# Substitutions in a minibinder against a Bacteroidota acyltransferase

The target is an acyltransferase from Bacteroidota, possibly a single domain of it: MRLTQYYIRTFRPRFYAALTRLFYSGRNVQFGRDFLCDSIPKIMIDRGATLKIGEKVELRRNVEIRVHQNSKIEIGSNVRIDRGVRLLTTNTAELHLEEGVRVGLYTVFNGGDSIRVGAKSLISGFVYLQTSMHGFKDRSQNVQNQGYDHAPIKLGKDCWLGTHVVILPGVELGQGVVVGSNAVVTKSAEDYKVIGGIPAKVLKERT

The starting design is a 76-residue minibinder: SYDDDDKWSAIPGVPSDRQVDLDNPGPALEEMRRDMQMVARLLRIIAENNGDESNPRVRAAKQVLEEVGLIPPAPQ

Here is the predicted structure of the unmutated complex.
Amino acid sequence: MRLTQYYIRTFRPRFYAALTRLFYSGRNVQFGRDFLCDSIPKIMIDRGATLKIGEKVELRRNVEIRVHQNSKIEIGSNVRIDRGVRLLTTNTAELHLEEGVRVGLYTVFNGGDSIRVGAKSLISGFVYLQTSMHGFKDRSQNVQNQGYDHAPIKLGKDCWLGTHVVILPGVELGQGVVVGSNAVVTKSAEDYKVIGGIPAKVLKERT
Amino acid sequence: SYDDDDKWSAIPGVPSDRQVDLDNPGPALEEMRRDMQMVARLLRIIAENNGDESNPRVRAAKQVLEEVGLIPPAPQ
């Protein structure tokens, strides 16, 4: 099976990257050199929005990218995005994945407000970064009729989020923060903290 | 993990999604066959038009085939 391994590991990622460039390159969609993808990503982008994909970015199968309204997604160089990841921005939000970030399978970036992930950070699979919440202050109205509150998310460089982590709107994590799997992060944390639990609390500091 | 591609993922120990199931290779072979049929269509577009780059379909076909290394890139 050497031929089928060569096909899957070498030919297919280059072939689908070439098709993706052909189908999607334009004034508001740019792909850097050595871009690879294992399938054509599902890209939905509005006229006022922009998508920039840096050099040596790799997308595995079934990645979805939605850039709506006047929002922006910028994927830095050497970023790796695993299968089934969804990158979504709306309004005027900006999603930035800085250089060398790795995103695990089925993670969702829900960018109703801006999200920035610092360089070399590791986001494990099934992570949900949520920048919007329904309003619910008026108990006389259905929640779905109370609009949204938005706040940005910022992760410093060299962070590590375990699997099934949820990051709530407005959270800032400093450089080198580690988040245990299944945590729900409701509050910001300073550099080099290890946090976990529901709601997440500081467990220790890195040395 | 099966090989060094398993270190690609942000999650330790996630199996490579670029492995062929040697006991059931049919799905991978079918994907390959479909993609090679598309390559053949790209080659026909170029051949039927004598490589004439004033034709946008020829330019698109050449662009794809150059990126995968099946034809040489244009000189710089």

The site has two parts. The target's N-terminal helical stretch displays aromatic and aliphatic side chains, including Tyr7, Phe11, Phe15, Tyr16, Leu19 and Leu22, interspersed with arginines. Beside it, target loops offer the charged Asp38, Glu58, Arg60, Arg61, Asp82 and Arg83, and a patch around Leu105 and Gly125. The binder lays two helices against the helical stretch and extends its long N-terminal loop over the target's loops.

All structures here are computed, and each outcome is inferred from a prediction of the interface, without any measurement. Each design is built on and compared with the parent, the best design up to that point.

## Design 1: Arg18→Glu and Val64→Ala

This pair ranks far worse, and the starting design remains the parent. In the parent, loop residue Arg18 forms salt bridges with target Asp38 and Glu58, while Val64 in the second helix rests against target Phe15, Ala18 and Leu19. Glutamate would bring a negative charge to those acids, and alanine would cover less hydrophobic surface. Either could matter, but the new complex is too uncertain to inspect.

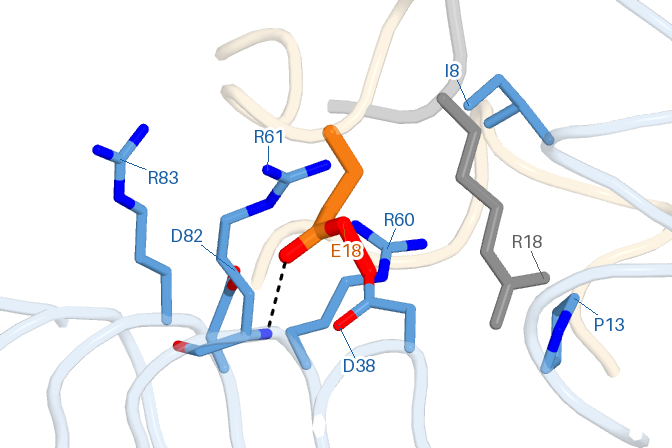
Arg18→Glu near target Asp38, Arg60 and Arg61, with the old side chain gray, the new one orange and target residues blue. Throughout, dashed lines are the polar contacts of just the one model drawn; the text counts only contacts that most of the models share.

## Design 2: Lys7→Arg and Leu70→Lys

Together these substitutions are predicted to strengthen binding, and both are carried forward. Loop residue Lys7 only grazes target Arg80 and Arg102, and Leu70, in the second helix, lies against target Phe11. Neither replacement keeps a consistent contact. Elsewhere, binder Ser16 gains a hydrogen bond to target Arg60 and binder Ile11 reaches target Phe126, while salt bridges to target Arg12, Arg60 and Arg83 disappear. The contacts do not readily explain the gain.

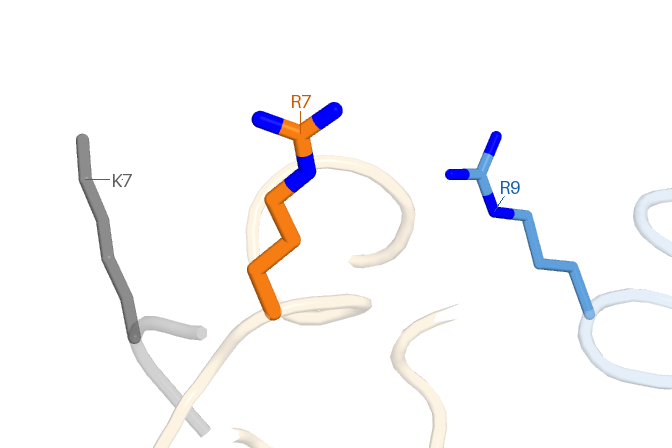
Lys7→Arg with target Arg9, the old binder overlaid on the new pose.

## Design 3: Ile11→Met and Pro72→Phe

The design comes out far behind in the prediction and is set aside. The parent's Ile11 nestles among target Leu105, Gly125, Phe126 and Thr163. Its Pro72, in the C-terminal tail, touches target Thr10 and makes a backbone hydrogen bond with target Tyr6. Both replacements free up the local structure, one by losing a branch and the other a backbone ring, but no reliable placement emerges to show which matters.

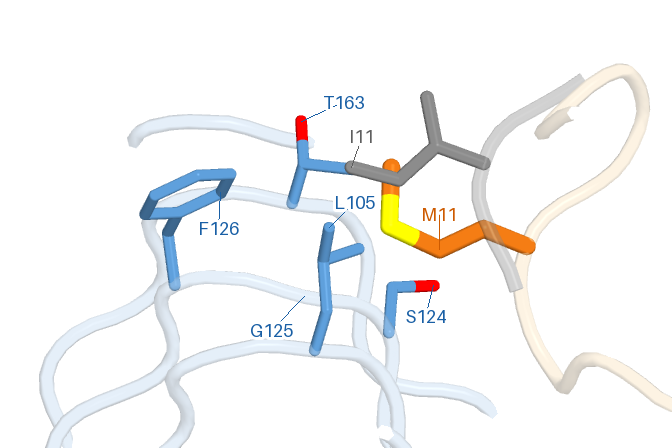
Ile11→Met beside target Leu105, Gly125, Phe126 and Thr163.

## Design 4: Asp35→His

This single substitution is predicted to diminish binding greatly, so the parent stands. Asp35, in the first helix, hydrogen bonds to target Tyr7 and Tyr16 and sits against target Phe15. A compact carboxylate is a good acceptor for tyrosine hydroxyls, and the bulkier, mostly neutral histidine probably suits this space less well. The variant's contacts cannot be modelled with confidence.

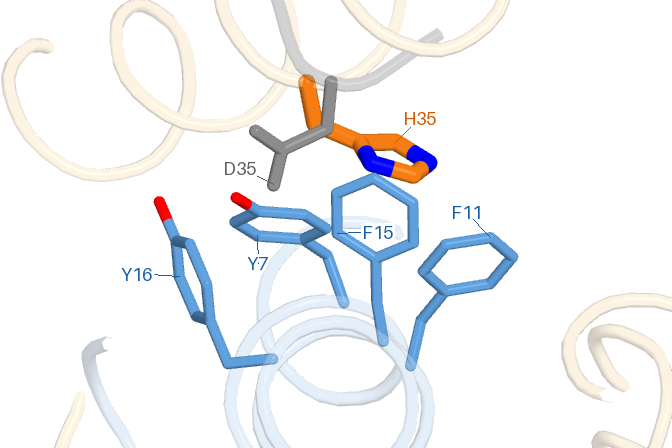
Asp35→His among target Tyr7, Phe11, Phe15 and Tyr16.

## Design 5: Met38→Leu

The ranking is essentially unchanged, and methionine stays. From the first helix, Met38 reaches target Phe15 and Leu19. The shorter leucine keeps only Phe15, while binder Pro75 picks up target Met1. Either hydrophobic side chain appears adequate here.

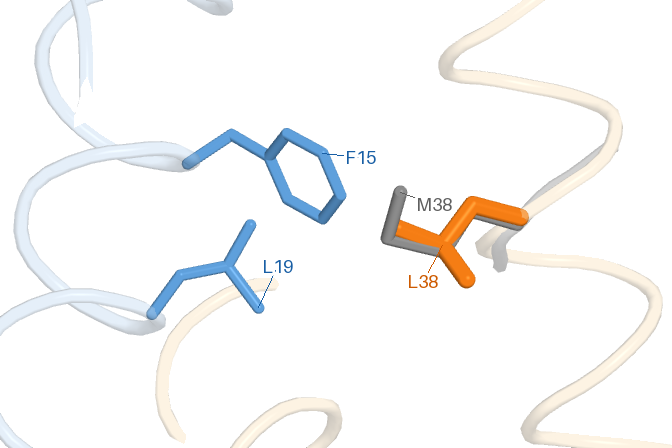
Met38→Leu next to target Phe15 and Leu19.

## Design 6: Gln63→Phe

Phenylalanine ranks better, and this design becomes the parent. Gln63, in the second helix, only brushes target Arg21 and Leu22, whereas Phe63 settles against both. An aromatic ring can cover a leucine and lie along an arginine side chain, which plausibly explains the gain. In the tail, binder Pro75 trades target Tyr6 for Met1.

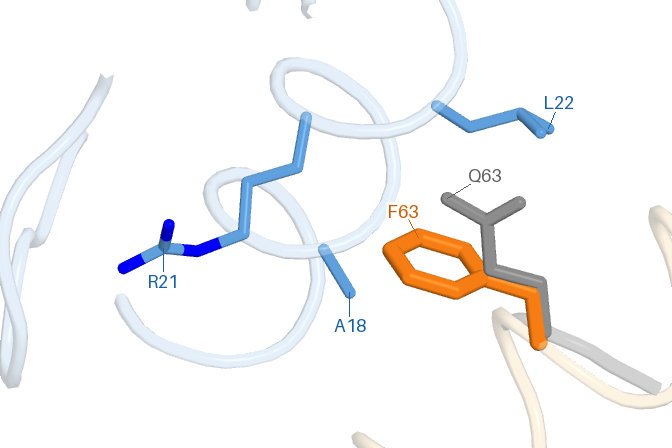
Gln63→Phe facing target Ala18, Arg21 and Leu22.

## Design 7: Asp35→His and Leu42→Met

The combination is predicted to weaken binding and is not kept. His35 retains the aspartate's hydrogen bonds to target Tyr7 and Tyr16 but fits less closely against Tyr7, and binder Glu31 loses its backbone hydrogen bond to that tyrosine. Further along the first helix, Leu42 has no lasting contact and Met42 just reaches target Leu19. Histidine is the likelier cause, given its result alone in design 4.

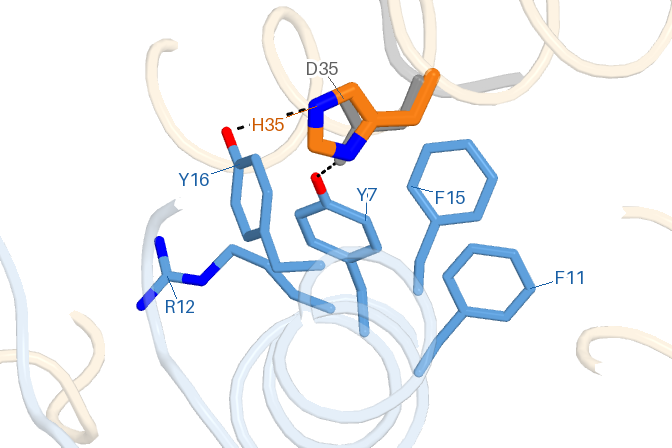
Asp35→His with target Tyr7, Arg12, Phe15 and Tyr16.

## Design 8: Tyr2→Asp and Glu31→Tyr

This design ranks far below the parent and is dropped. Tyr2, near the binder's N-terminus, leans on target Met1. Glu31, in the first helix, forms salt bridges with target Arg12 and Arg61, linking the two parts of the site. Tyrosine cannot supply that charge, and aspartate offers little to a methionine. With no dependable model of the complex, the effects cannot be separated.

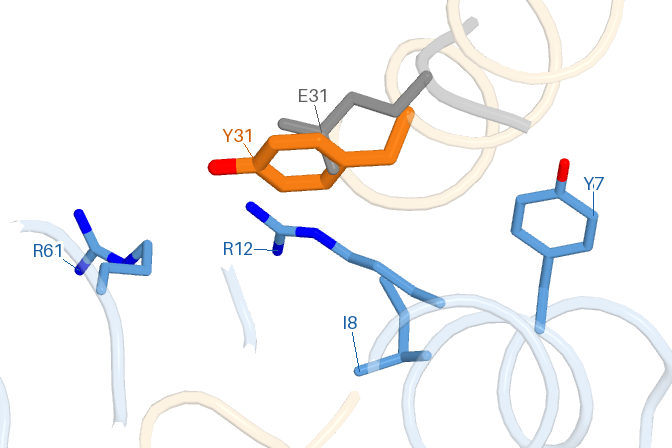
Glu31→Tyr near target Tyr7, Arg12 and Arg61.

## Design 9: Tyr2→Ala and Ile71→Thr

A large loss of binding is predicted, and neither substitution is retained. Ala2 gives up the tyrosine's contact with target Met1 and only skims target Arg9. In the tail, Ile71 fits against target Thr10, Phe11 and Arg14, but the smaller, polar Thr71 keeps just a faint contact with Arg14. Binder Pro72 also loses its hydrogen bond to target Tyr6. Both ends of the binder seem to loosen, so either substitution could be responsible.

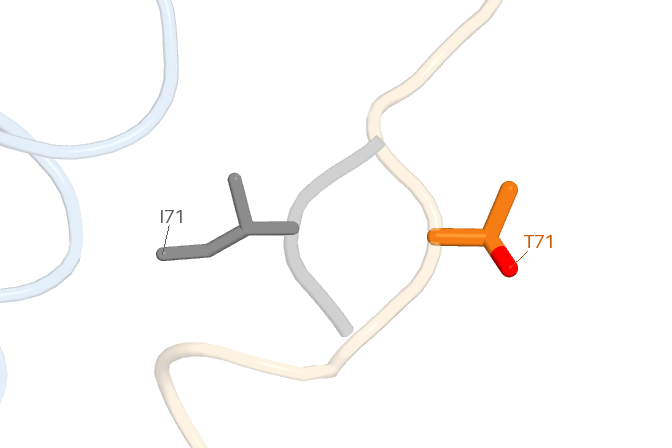
Ile71→Thr with the old binder overlaid on the new pose, where no target residue is close enough to draw.

## Design 10: Asp4→Glu and Glu31→Leu

The prediction puts this pair far behind, leaving the parent in place. Loop residue Asp4 hardly meets target Arg80, and Glu4 finds no regular partner. Leu31 lies against target Arg12 but forfeits the glutamate's salt bridges to target Arg12 and Arg61 and its backbone hydrogen bond to target Tyr7. Binder Asp17 now pairs with Arg61 instead. The lost charge at position 31 is the more plausible cause, though it is not tested alone.

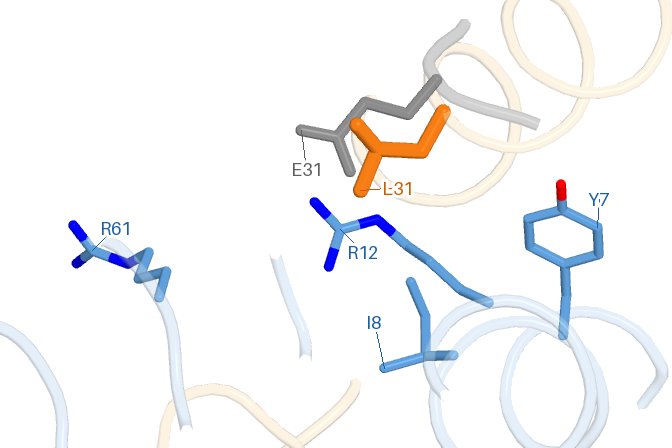
Glu31→Leu beside target Tyr7, Arg12 and Arg61.

## Design 11: Gln19→Tyr and Glu31→Pro

These substitutions rank far worse and are discarded. Loop residue Gln19 has only a glancing contact with target Arg9. Proline at position 31 removes the charge facing target Arg12 and Arg61 and may also distort the first helix. The modelled complex is too unreliable to confirm either effect or to place Tyr19.

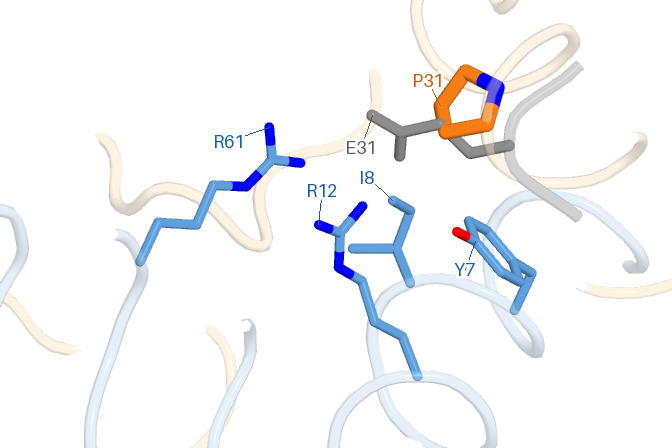
Glu31→Pro near target Tyr7, Arg12 and Arg61.

## Design 12: Lys70→Leu

Restoring the original leucine comes out behind in the prediction, so lysine stays. Lys70 has no persistent target contact, and Leu70 only grazes target Phe11. The second helix gains contacts with target Ala18 and Arg14, while binder Leu22 and Ala28 lose theirs near the target's N-terminus. Any advantage of lysine seems indirect, perhaps through how the binder sits as a whole.

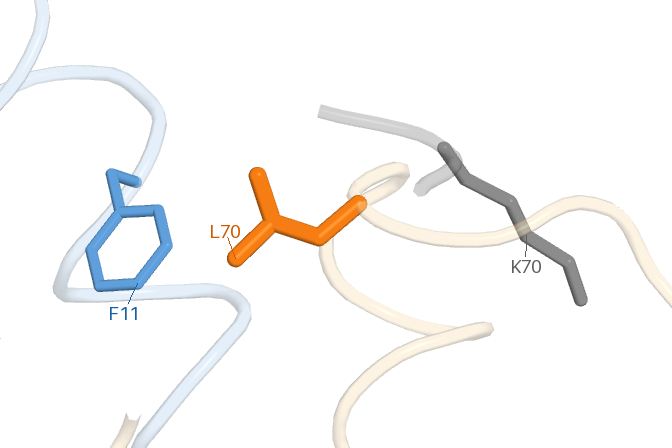
Lys70→Leu with target Phe11, the old binder overlaid on the new pose.

## Design 13: Arg18→Asn and Leu22→Ile

This pair is predicted to diminish binding, and the parent is kept. Asn18 hydrogen bonds to target Arg60, avoiding the arginine's like-charge approach, but gives up the salt bridges to target Asp38 and Glu58 and the contacts with target Ile8 and Pro13. In the same loop, binder Leu22 touches target Arg2 and Gln5, whereas Ile22 holds no contact. Both losses may contribute.

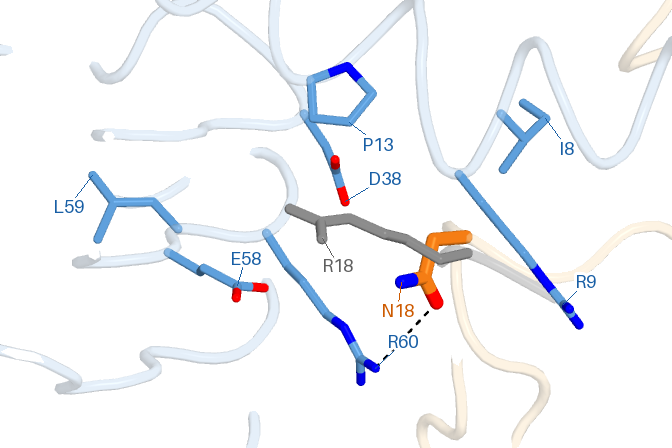
Arg18→Asn among target Ile8, Pro13, Asp38, Glu58 and Arg60.

## Design 14: Asp35→His

On the parent containing Phe63, histidine ranks far worse and is not adopted. Asp35 hydrogen bonds to target Tyr7 and Tyr16 here too, and the variant yields no trustworthy binding geometry. Design 7, which added Leu42→Met on this same parent, fell less far, but the contacts do not explain that difference.

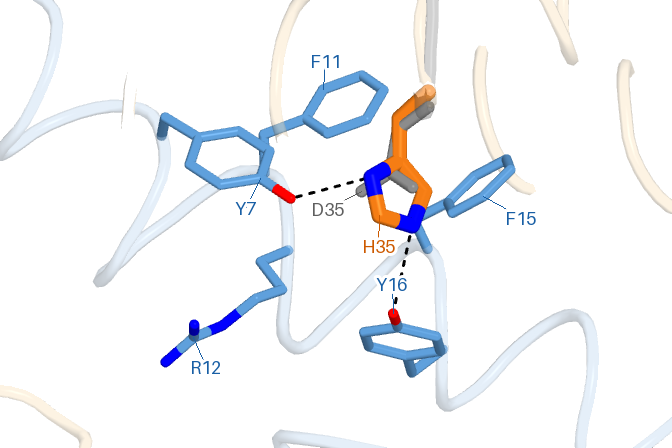
Asp35→His surrounded by target Tyr7, Phe11, Phe15 and Tyr16.

## Design 15: Ile11→Asp and Leu43→Glu

The two substitutions are predicted to boost binding and form the new parent. Ile11 rests on target Leu105, whereas Asp11 hydrogen bonds to the backbone of target Leu105 and Gly125 and touches target Ser124. Backbone amides are good partners for a carboxylate, which may outweigh the like charge of nearby target Asp82. Binder Arg7 and Ala10 also engage target Arg102, and binder Ser9 hydrogen bonds to Asp82.

Position 43, in the first helix, stays clear of the target as either residue. The contacts point to Asp11, but an indirect contribution from Glu43 cannot be excluded.

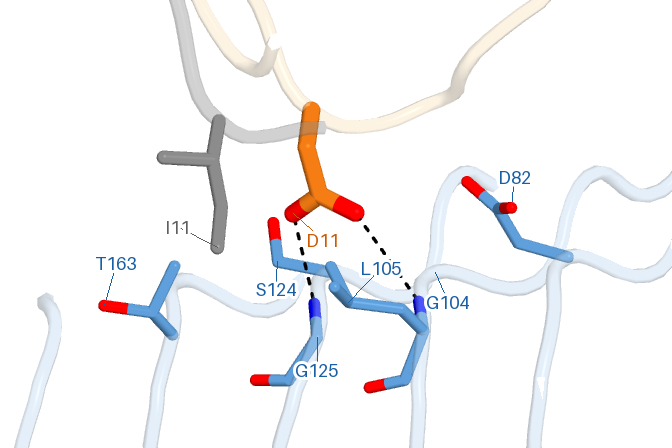
Ile11→Asp near target Asp82, Leu105, Ser124 and Gly125, the old binder overlaid on the new pose.

## Design 16: Asp35→His

Histidine ranks worse on this parent as well, and aspartate is retained. Here Asp35 adds a salt bridge with target Arg12 to its hydrogen bonds with target Tyr7 and Tyr16. His35 loses the bridge and the bond to Tyr16, which binder Glu31 takes up. Earlier parents preferred aspartate even without that bridge, so its fit between the tyrosines probably matters as well as its charge.

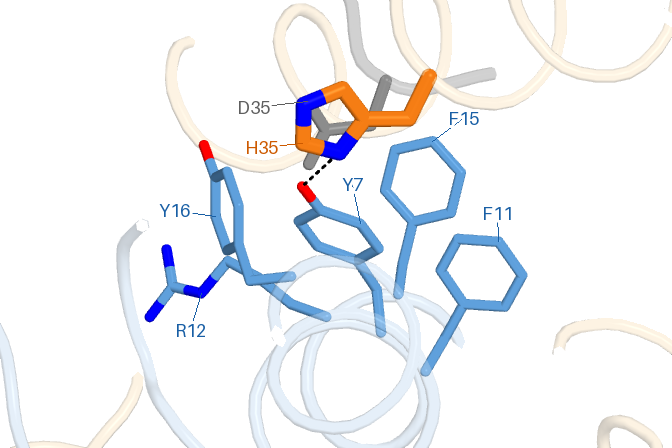
Asp35→His facing target Tyr7, Arg12, Phe15 and Tyr16.

## Design 17: Lys70→Leu

The reversion is predicted to weaken binding and is left out. Unlike Lys70, Leu70 makes real contact with target Phe11, but neighbouring binder Ile71 loses target Thr10 and Phe11, and binder Asp11 loses its hydrogen bond to target Leu105. As in design 12, leucine comes with losses elsewhere, suggesting that an added hydrophobic contact can be offset by a poorer overall fit.

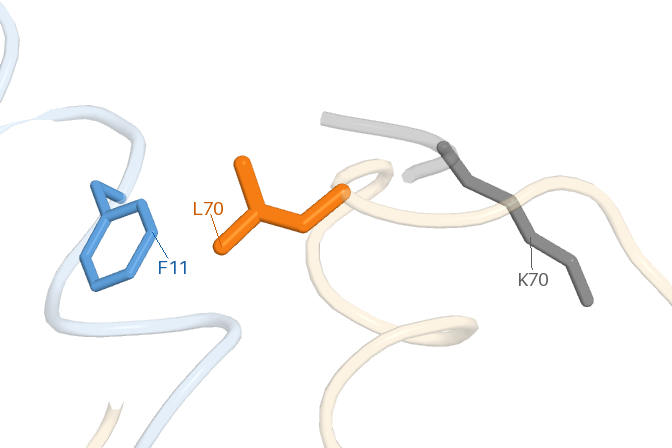
Lys70→Leu against target Phe11, the old binder overlaid on the new pose.

## Design 18: Leu42→Met

The prediction is about level, and the parent stands. Leu42 does not reliably reach the target, and Met42 only brushes target Leu19, apparently too lightly to matter. This supports attributing the decline in design 7 to histidine.

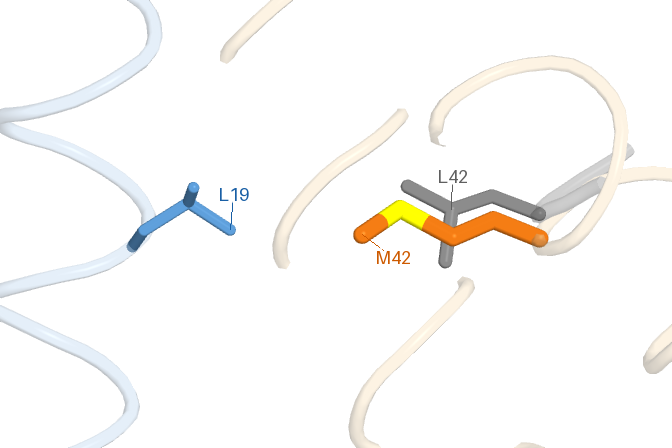
Leu42→Met near target Leu19.

## The final design

The best overall is design 15: SYDDDDRWSADPGVPSDRQVDLDNPGPALEEMRRDMQMVARLERIIAENNGDESNPRVRAAKFVLEEVGKIPPAPQ

It carries Lys7→Arg, Ile11→Asp, Leu43→Glu, Gln63→Phe and Leu70→Lys. It ranks far better than the starting design, and its interface is predicted with confidence.

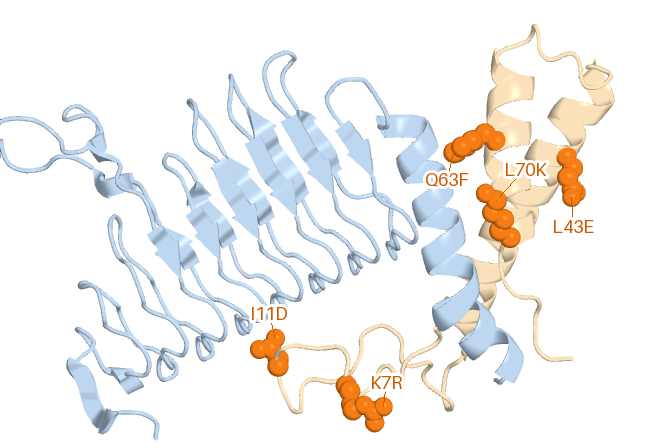
The final complex, with the target pale blue, the binder pale orange and side chains that differ from the start as orange spheres.

## What this target wants from a binder

Along the target's helical stretch, the predictions favor hydrophobic coverage around an acidic centre. Binder Met32, Met36, Val39, Val64, Val68 and Ile71 cover target Tyr7, Phe11, Phe15 and their neighbours, with methionine or leucine serving at position 38. Single substitutions support phenylalanine at 63, against target Arg21 and Leu22, and aspartate at 35, between target Tyr7 and Tyr16. Glutamate at 31, bridging target Arg12 and Arg61, also appears important, although it was only replaced in pairs.

Across the target's loops, the models favor well-placed polar partners: arginine at binder position 18 toward target Asp38, and probably aspartate at 11 toward the backbone of target Leu105 and Gly125. Binder Trp8, lying across target Glu58, Arg60 and Arg80, and Asp17, paired with target Arg60 and Arg83, also carry the modelled interface but were never varied.

The predictions argue most directly against histidine at 35 and leucine in place of lysine at 70. Paired substitutions also advise against removing the charge at 31, removing or reversing it at 18, or disturbing the tail at Ile71 and Pro72.